Mutations in a minibinder against a CBS domain-containing protein

The target was a CBS domain-containing protein from Haloarculaceae.

Target sequence: MTETAVEEIMTTPVLTVAPDETLSDAAWAMRDTAIKSVAVIDADCEPVGILTSTDFVQLAADDVDPSETTVEERMTTTVETIGPDATVSEAATYLLDSGFNHIPVVDGDVVGILTTTDILRHTASTAPA

Starting binder sequence: SRIARMRVIVYVDGESYFVKLVYIREEYGSSFTWMAYRKDRRVKDEVILEKIDNLLIGFVEDIDRRNQ

Computed backbone of the complex, before any changes:
């Protein structure tokens, strides 16, 4: 009966960027921190998107200049979220069914990002306790 | 660059806090300073501040490890 909540294993602290920042600045922040996804938070502190390493792969394929392109132009905007009280099982099912590797955890504000790596790490840590 | 200004969300005791963090990378180490806010108010609760500090220490140590 291990109904682990997402908040117990999610990635936190969460690095954030503004939608009007350049992709170059976002890439520098993500590279320097080795973080593969960041929440995009607008001036009203609302989560408006998520930017991932995959978005930069698409950028390169499209031959786009990241120094002249904003985060909001390339970020994922139609992002499903989950609450911090959701179970890891529910989150894992969603990520498997959707093919996403990240999901923002939201409770009014962004509180974390749950990744497939977080779930794998949790699963490995709970093997025959 | 030797100074990075980051905006970070931390989650402590069921509450989300906005942190403005300044990371300073030096030749033989790093340091950081920070300020935390809850709903545009500066956080003053010393217990909460200590918990945030511990999370940010871990966050910065992970950055240092991955870049050095």
């Amino acid at each position: 009966m291990t109904e682990t909540a997402v908040e117990e294993i999610m990635t936190t602290p969460v690095l954030t960027v503004a939608p009007d920042e350049t992709l170059s600045d976002a890439a520098w922040a993500m590279r320097d921190t080795a973080i593969k996804s960041v929440a995009v938070i607008d001036a009203d502190c609302e989560p408006v998107g998520i930017l991932t390493s995959t978005d930069f792969v698409q950028l390169a394929a499209d031959d786009v200049d990241p120094s002249e392109t904003t985060v909001e132009e390339r970020m994922t905007t139609t992002v499903e979220t989950i609450g911090p009280d959701a179970t890891v099982s529910e989150a894992a099912t969603y990520l498997l069914d959707s093919g996403f590797n990240h999901i923002p955890v939201v409770d009014g504000d962004v509180v974390g990002i749950l990744t497939t790596t977080d779930i794998l790490r949790h699963t490995a840590s709970t093997a025959p306790a | 660059s030797r100074i990075a200004r980051m905006r970070v969300i931390v989650y402590v005791d069921g509450e989300s806090y906005f942190v403005k963090l300044v990371y300073i990378r030096e030749e033989y180490g790093s340091s950081f300073t920070w300020m935390a806010y809850r709903k545009d108010r500066r956080v003053k609760d010393e217990v909460i501040l200590e918990k945030i500090d511990n999370l940010l220490i871990g966050f910065v140590e992970d950055i240092d490890r991955r870049n050095q």

All structures and outcomes here came from a structure prediction model, not from measurement, and real binding may differ.

1. The first design carried p.Tyr11Trp/p.Asp53Arg. Tyr11, on the binder's first strand, rested against target Val111, while Asp53, on its helix, had no stable contact. The predicted affinity roughly equalled that of the starting binder, which remained the baseline. Trp11 spread across target Glu7, Met10, Pro84 and Val111, so a larger ring apparently fitted without adding much.

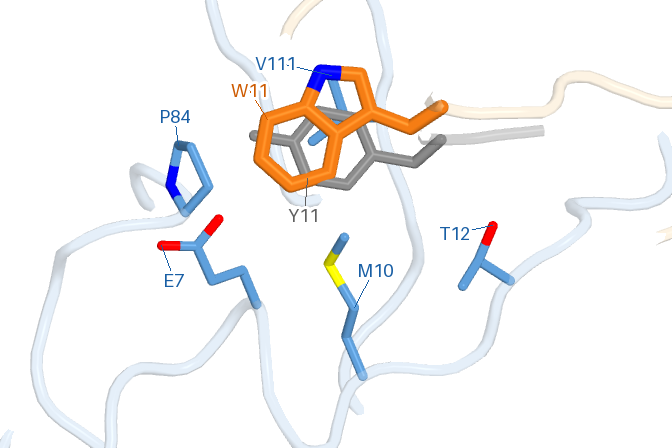
The p.Tyr11Trp site is shown with the old side chain gray, the new one orange, and target Glu7, Met10, Pro84 and Val111 blue. Only one of the repeated predictions is pictured each time, with dashes for its possible hydrogen bonds; only those that persist from model to model count as bonds in the text.

2. Next came p.Ser16Leu/p.Arg66Ile. Ser16, on the binder's second strand, touched target Asp109 and hydrogen-bonded to the Val110 backbone. Arg66, on the helix, touched target Ala34 and bonded to the Thr33 backbone. For this pair, the model expected binding to fall, and the baseline stayed. The binder could not be placed reliably. Neither hydrophobic replacement could supply those hydrogen bonds, and either loss may have mattered.

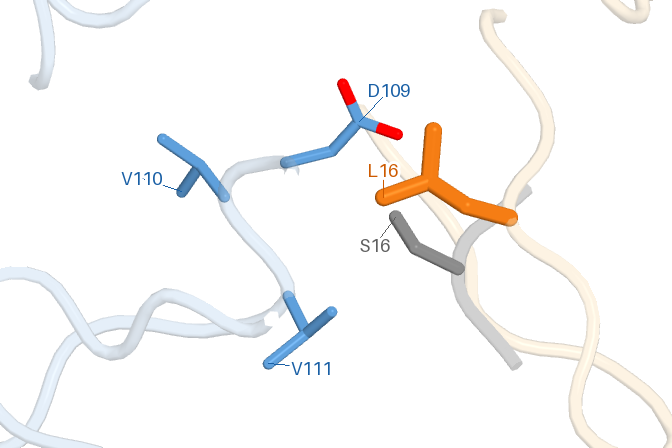
Here p.Ser16Leu appears beside target Asp109, Val110 and Val111.

3. The mutation p.Leu55Glu changed a binder helix residue that only grazed target Pro13. With it in place, the binder outperformed the baseline in prediction and replaced it. Glu55 merely brushed target Thr12 and Pro13, while binder Val8 gained contact with target Val14. Leucine may have been ill suited to this rim position, but the contacts did not really explain the gain.

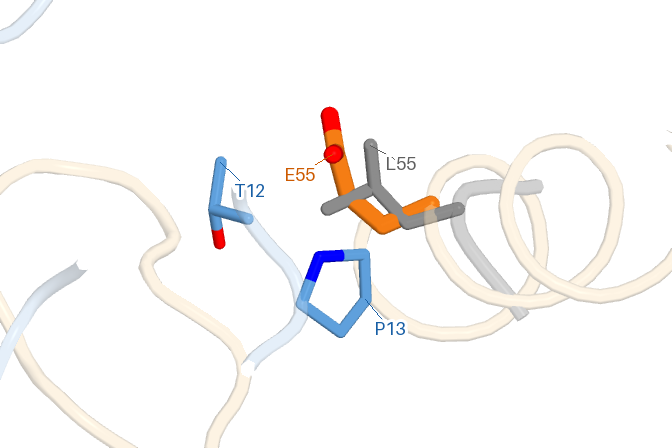
This view shows p.Leu55Glu with target Thr12 and Pro13.

4. In p.Arg2His/p.Asp40Lys, the binder gave up a first-strand arginine salt-bridged to target Asp32 and a loop aspartate with no lasting contact. The variant was expected to bind more tightly than the baseline, and both mutations were carried forward. His2 lay against target Asp32 and hydrogen-bonded to it, while Lys40 formed a salt bridge with target Asp44. Both plausibly suited this acidic surface, though this design could not separate their effects.

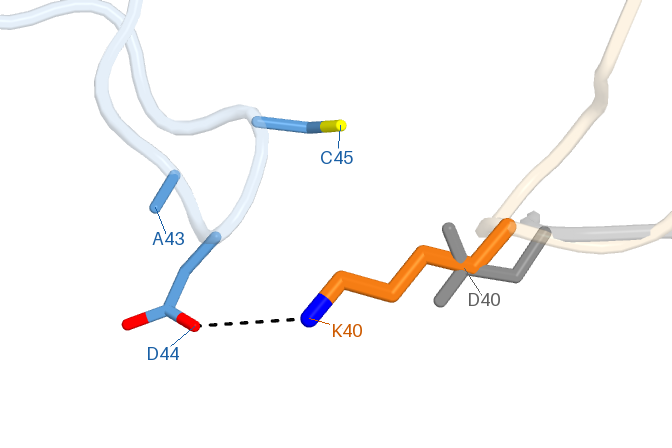
The p.Asp40Lys mutation is drawn with target Ala43, Asp44 and Cys45.

5. The mutation p.Gly14Lys replaced a binder loop glycine that had no regular partner on the target. With it, the modelled binder held the target far less firmly, and the baseline was kept. No dependable arrangement of the complex emerged. Glycine permits turns that other residues find awkward, so the loop may have been strained in this particular sequence, but the cause was unclear.

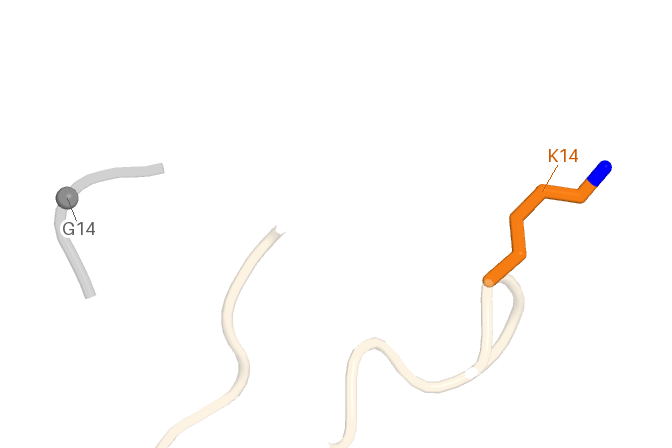
The p.Gly14Lys variant is overlaid on the earlier design's pose, with no target residue near enough to draw.

6. The mutation p.Arg7Glu reversed a charge on the binder's first strand, where Arg7 made backbone hydrogen bonds with target Thr16 and a salt bridge with Glu21. The computed affinity about equalled that of the baseline, which stayed. The bridge disappeared, along with some packing by binder His2 and Ile9. The backbone bonds survived, suggesting that they mattered more than the side chain.

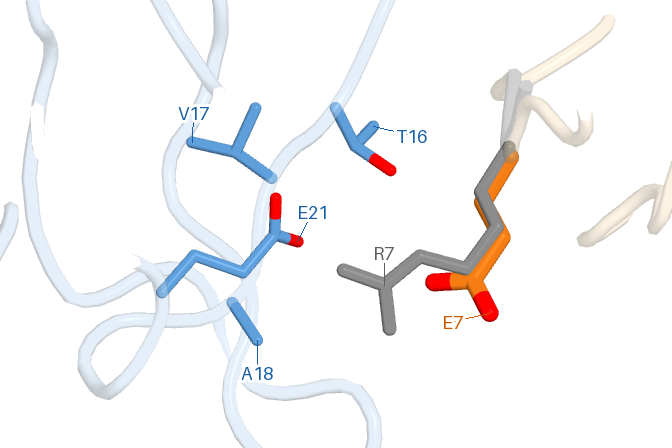
Target Thr16, Val17, Ala18 and Glu21 are shown around p.Arg7Glu.

7. The design p.Arg7Trp/p.Glu55Val changed that same arginine and the binder glutamate skimming target Thr12 and Pro13. The model expected binding to hold, and neither mutation was adopted. Trp7 kept the backbone bonds without the salt bridge, and Val55 settled against target Pro13. Both positions seemed tolerant, and a negative charge at 55 looked dispensable.

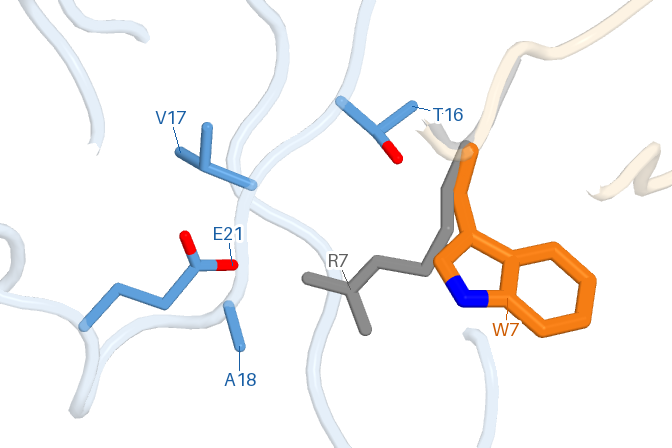
Here p.Arg7Trp is seen with target Thr16, Val17, Ala18 and Glu21.

8. The mutation p.Tyr11Phe removed the hydroxyl from binder Tyr11, which in this baseline hydrogen-bonded to target Glu7 and Thr12 and leaned on Met10 and Val111. With it in place, the binder was predicted to underperform the baseline, so tyrosine stayed. Phe11 kept the packing but lost both bonds. Since the tolerated tryptophan had also touched target Glu7, reaching that residue may have been important.

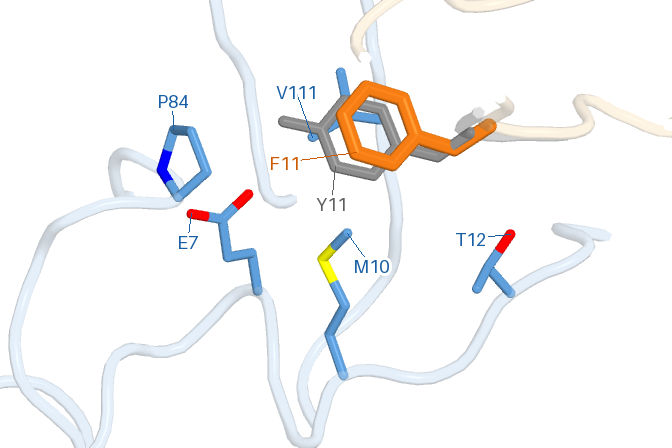
The p.Tyr11Phe site appears among target Glu7, Met10, Thr12 and Val111.

9. The mutation p.Lys20His altered a residue on the binder's second strand with no consistent target contact. The variant was expected to bind about as well as the baseline and was not retained. His20 likewise stayed clear of the target, which probably explained the indifference.

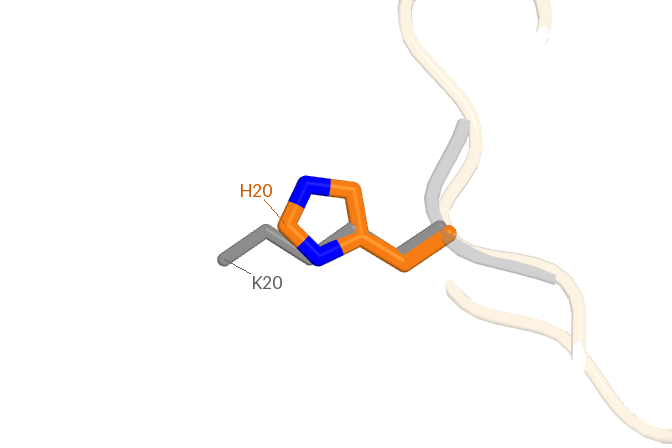
This close-up shows p.Lys20His, with no target residue in drawing range.

10. The mutation p.Arg7Lys preserved the charge of the binder residue that bonded to target Thr16 and Glu21. With it, the modelled binder held the target about as firmly, and the baseline stood. Lys7 reproduced both the backbone bonds and the salt bridge, so the two basic side chains appeared interchangeable here.

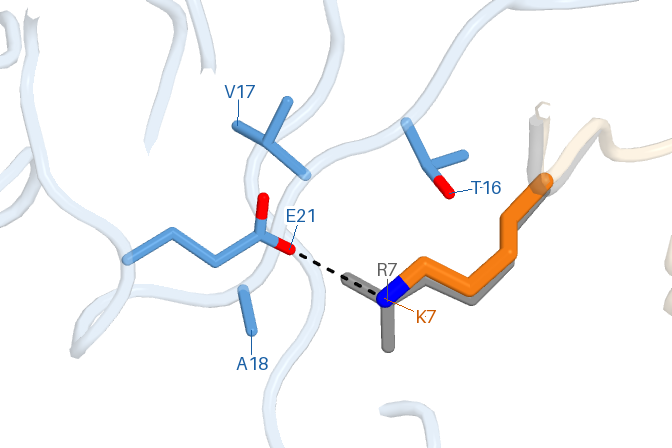
The p.Arg7Lys mutation is shown alongside target Thr16, Ala18 and Glu21.

11. The mutation p.Lys40Gly removed the binder side chain that lay against target Asp44 and paired with its charge. The predicted affinity trailed that of the baseline, so lysine was kept. Gly40 made no stable contact. This single change suggested that the lysine's hold on Asp44 contributed, although a more flexible loop could also have cost something.

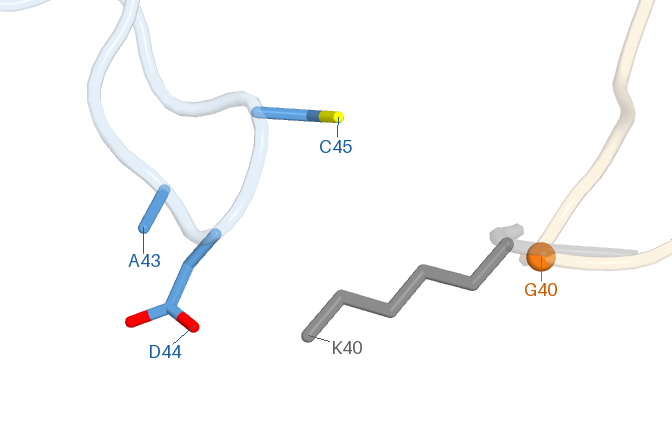
Target Ala43, Asp44 and Cys45 are drawn beside p.Lys40Gly.

12. Then came p.Met6Gln, at a first-strand binder residue nestled against target Leu15 and Thr33. The model expected binding to hold, and methionine stayed. Gln6 touched the same two residues, though binder His2 lost its packing against target Asp32. Glutamine's similar length probably let it fill the space despite its polar tip.

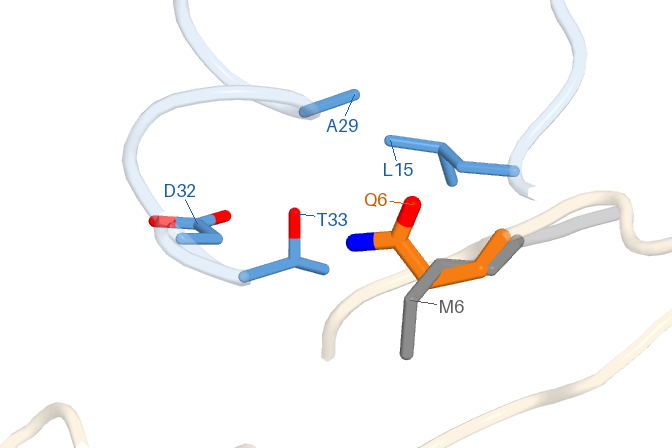
Here p.Met6Gln appears with target Leu15, Ala29, Asp32 and Thr33.

13. The design p.Val10Gln/p.Asn67Met changed binder Val10, a strand residue touching target Pro13, and binder Asn67, a helix residue bonded to the target's Asp32 backbone. With both in place, the binder underperformed the baseline in the model, and the pair was dropped. Gln10 still touched Pro13, but Met67 offered Asp32 only packing, and binder Tyr11 lost its bond to target Glu7. Either missing hydrogen bond could have contributed.

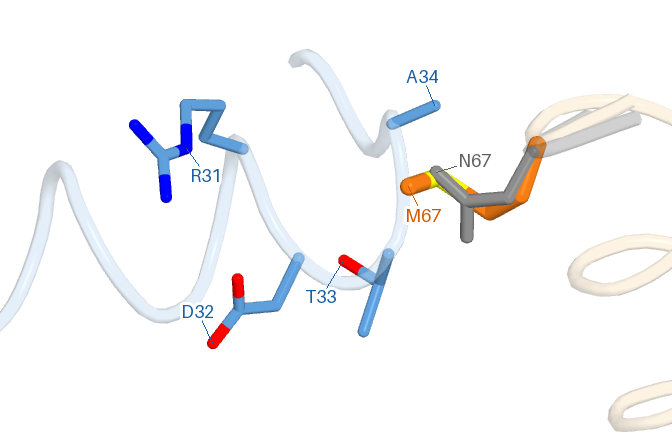
This view shows p.Asn67Met with target Arg31, Asp32, Thr33 and Ala34.

14. In p.Arg7Trp/p.Ile63His, the binder's arginine at target Thr16 and Glu21 changed together with a helix isoleucine resting on target Thr33. The variant was expected to bind far less tightly than the baseline and was set aside. Trp7 again kept only the backbone bonds. His63 touched target Asp32 and Thr33 and bonded to the Asp32 backbone, but binder Phe59 lost target Ile35. Because Trp7 had been tolerated earlier, the polar histidine was the likelier cause, perhaps by unsettling the helix's packing, though it was never tested alone.

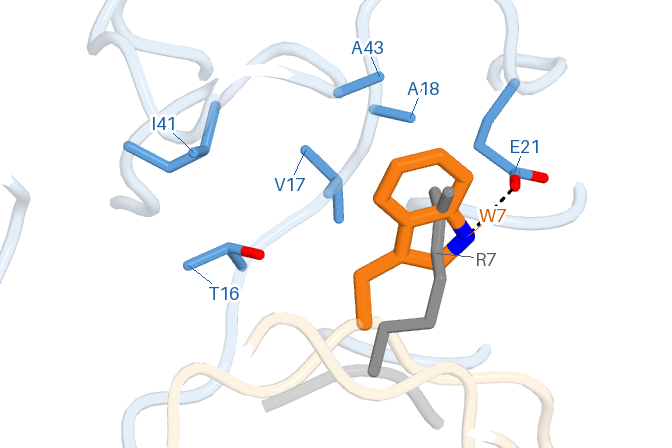
The p.Arg7Trp site is drawn with target Thr16, Glu21, Ile41 and Ala43.

15. The mutation p.Ala4Thr enlarged a first-strand binder residue that had no persistent contact. With it, the modelled binder held the target more firmly and became the baseline. Thr4 pressed against target Asp32 and hydrogen-bonded to it, and binder Arg66 gained a bond to the target's Ala34 backbone. Threonine's hydroxyl probably gave the aspartate a partner that alanine could not.

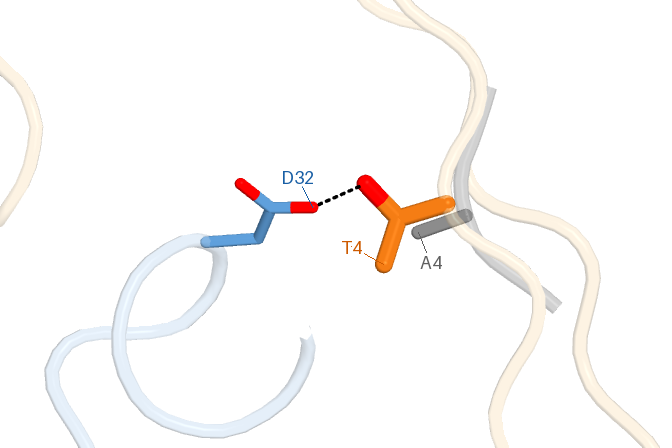
Here p.Ala4Thr is shown next to target Asp32.

16. The design p.Tyr11Arg/p.Arg66His replaced the binder tyrosine engaging target Glu7, Met10 and Val111, and the binder arginine bonded to the target backbone at Thr33 and Ala34. The computed affinity trailed that of the baseline, which stayed. Arg11 touched only Val111, His66 touched Ala34 without hydrogen bonds, and binder Phe59 lost target Ile35. Losing the aromatic ring, the bonds to the backbone or both could have been responsible.

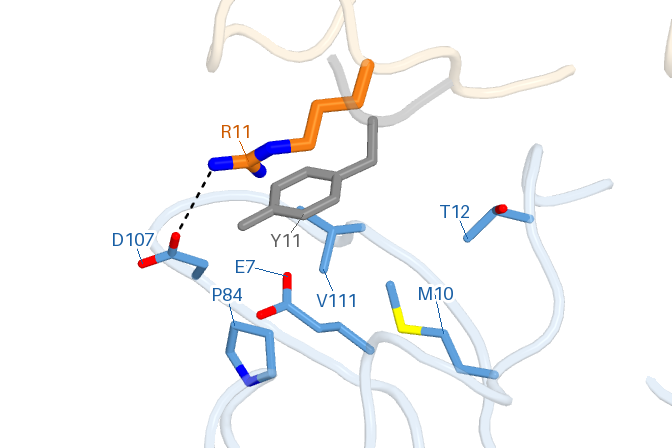
The p.Tyr11Arg mutation appears with target Glu7, Met10, Asp107 and Val111.

17. The design p.Arg7Lys/p.Gly14Lys changed binder Arg7, then contacting target Thr16, Ala18 and Glu21, and the loop glycine, still without a partner. The model expected binding to rise, and this became the baseline. Lys7 kept the bonds to Thr16 and Glu21, Lys14 formed a salt bridge with target Glu7, and binder Phe18 met target Ile41 and Cys45. These additions may have helped. Yet singly, before Thr4 was present, Lys7 had been neutral and Lys14 strongly unfavorable, and the contacts did not explain that reversal.

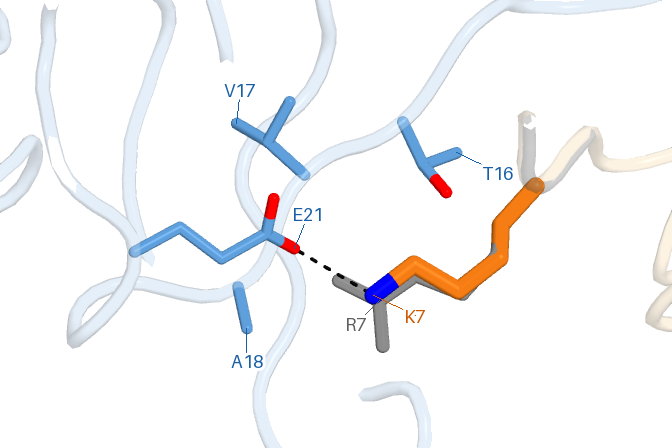
Target Thr16, Val17, Ala18 and Glu21 are shown with p.Arg7Lys.

18. The design p.Ile9Asn/p.Lys40Val altered binder Ile9, whose strand backbone paired with target Val14 while its side chain lay on Thr16 and Ile41, and binder Lys40, bridged to target Asp44. With both in place, the binder was predicted to underperform the baseline by a wide margin, and neither was kept. The model found no trustworthy placement. Losing hydrophobic packing and a charge pair together was a plausible cause, with the shares unknown.

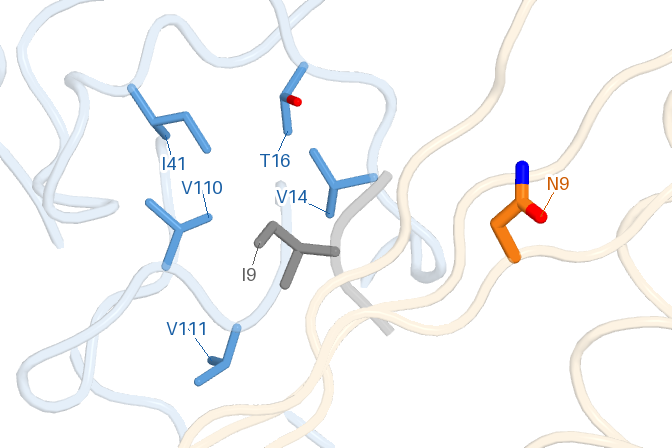
The p.Ile9Asn variant is overlaid on the earlier design's pose, with target Val14, Thr16, Ile41, Val110 and Val111.

The best overall was design 17, which carried p.Arg2His/p.Ala4Thr/p.Arg7Lys/p.Gly14Lys/p.Asp40Lys/p.Leu55Glu and was predicted to bind far better than the starting binder.

Final binder sequence: SHITRMKVIVYVDKESYFVKLVYIREEYGSSFTWMAYRKKRRVKDEVILEKIDNELIGFVEDIDRRNQ

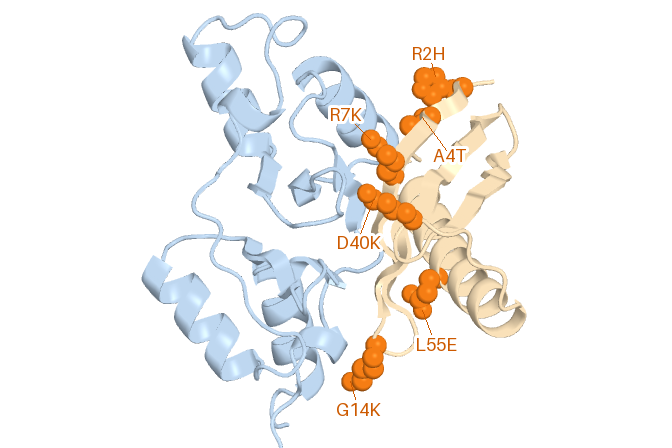
The whole final complex is shown with the target pale blue, the binder pale orange, and side chains that differ from the start as orange spheres.

So what did this target want? The predictions favored a binder strand pairing through the backbone at positions 7 and 9 with target Thr16 and Val14. The side chain at 7 could vary widely, and 6 accepted methionine or glutamine. The better designs kept hydrophobic residues at binder positions 8 to 10 and a large aromatic at 11 that could reach target Glu7. On the helix, they kept hydrophobic Phe59 and Ile63 against target Pro13, Ile35 and Thr33, with binder Arg66 and Asn67 hydrogen-bonding to the target backbone.

Around that core, the predictions favored partners for the target's acidic residues: hydrogen-bonding side chains at binder positions 2 and 4 for Asp32, and lysine at 40 for Asp44. Glutamate was preferred to leucine at 55, while lysine at 14 was favored only alongside binder Thr4 and Lys7. The predictions argued against phenylalanine at 11 and glycine at 40. Less certainly, because those mutations came in pairs, they also argued against polar residues at 9 or 63 and against giving up the hydrogen bonds from 16, 66 and 67.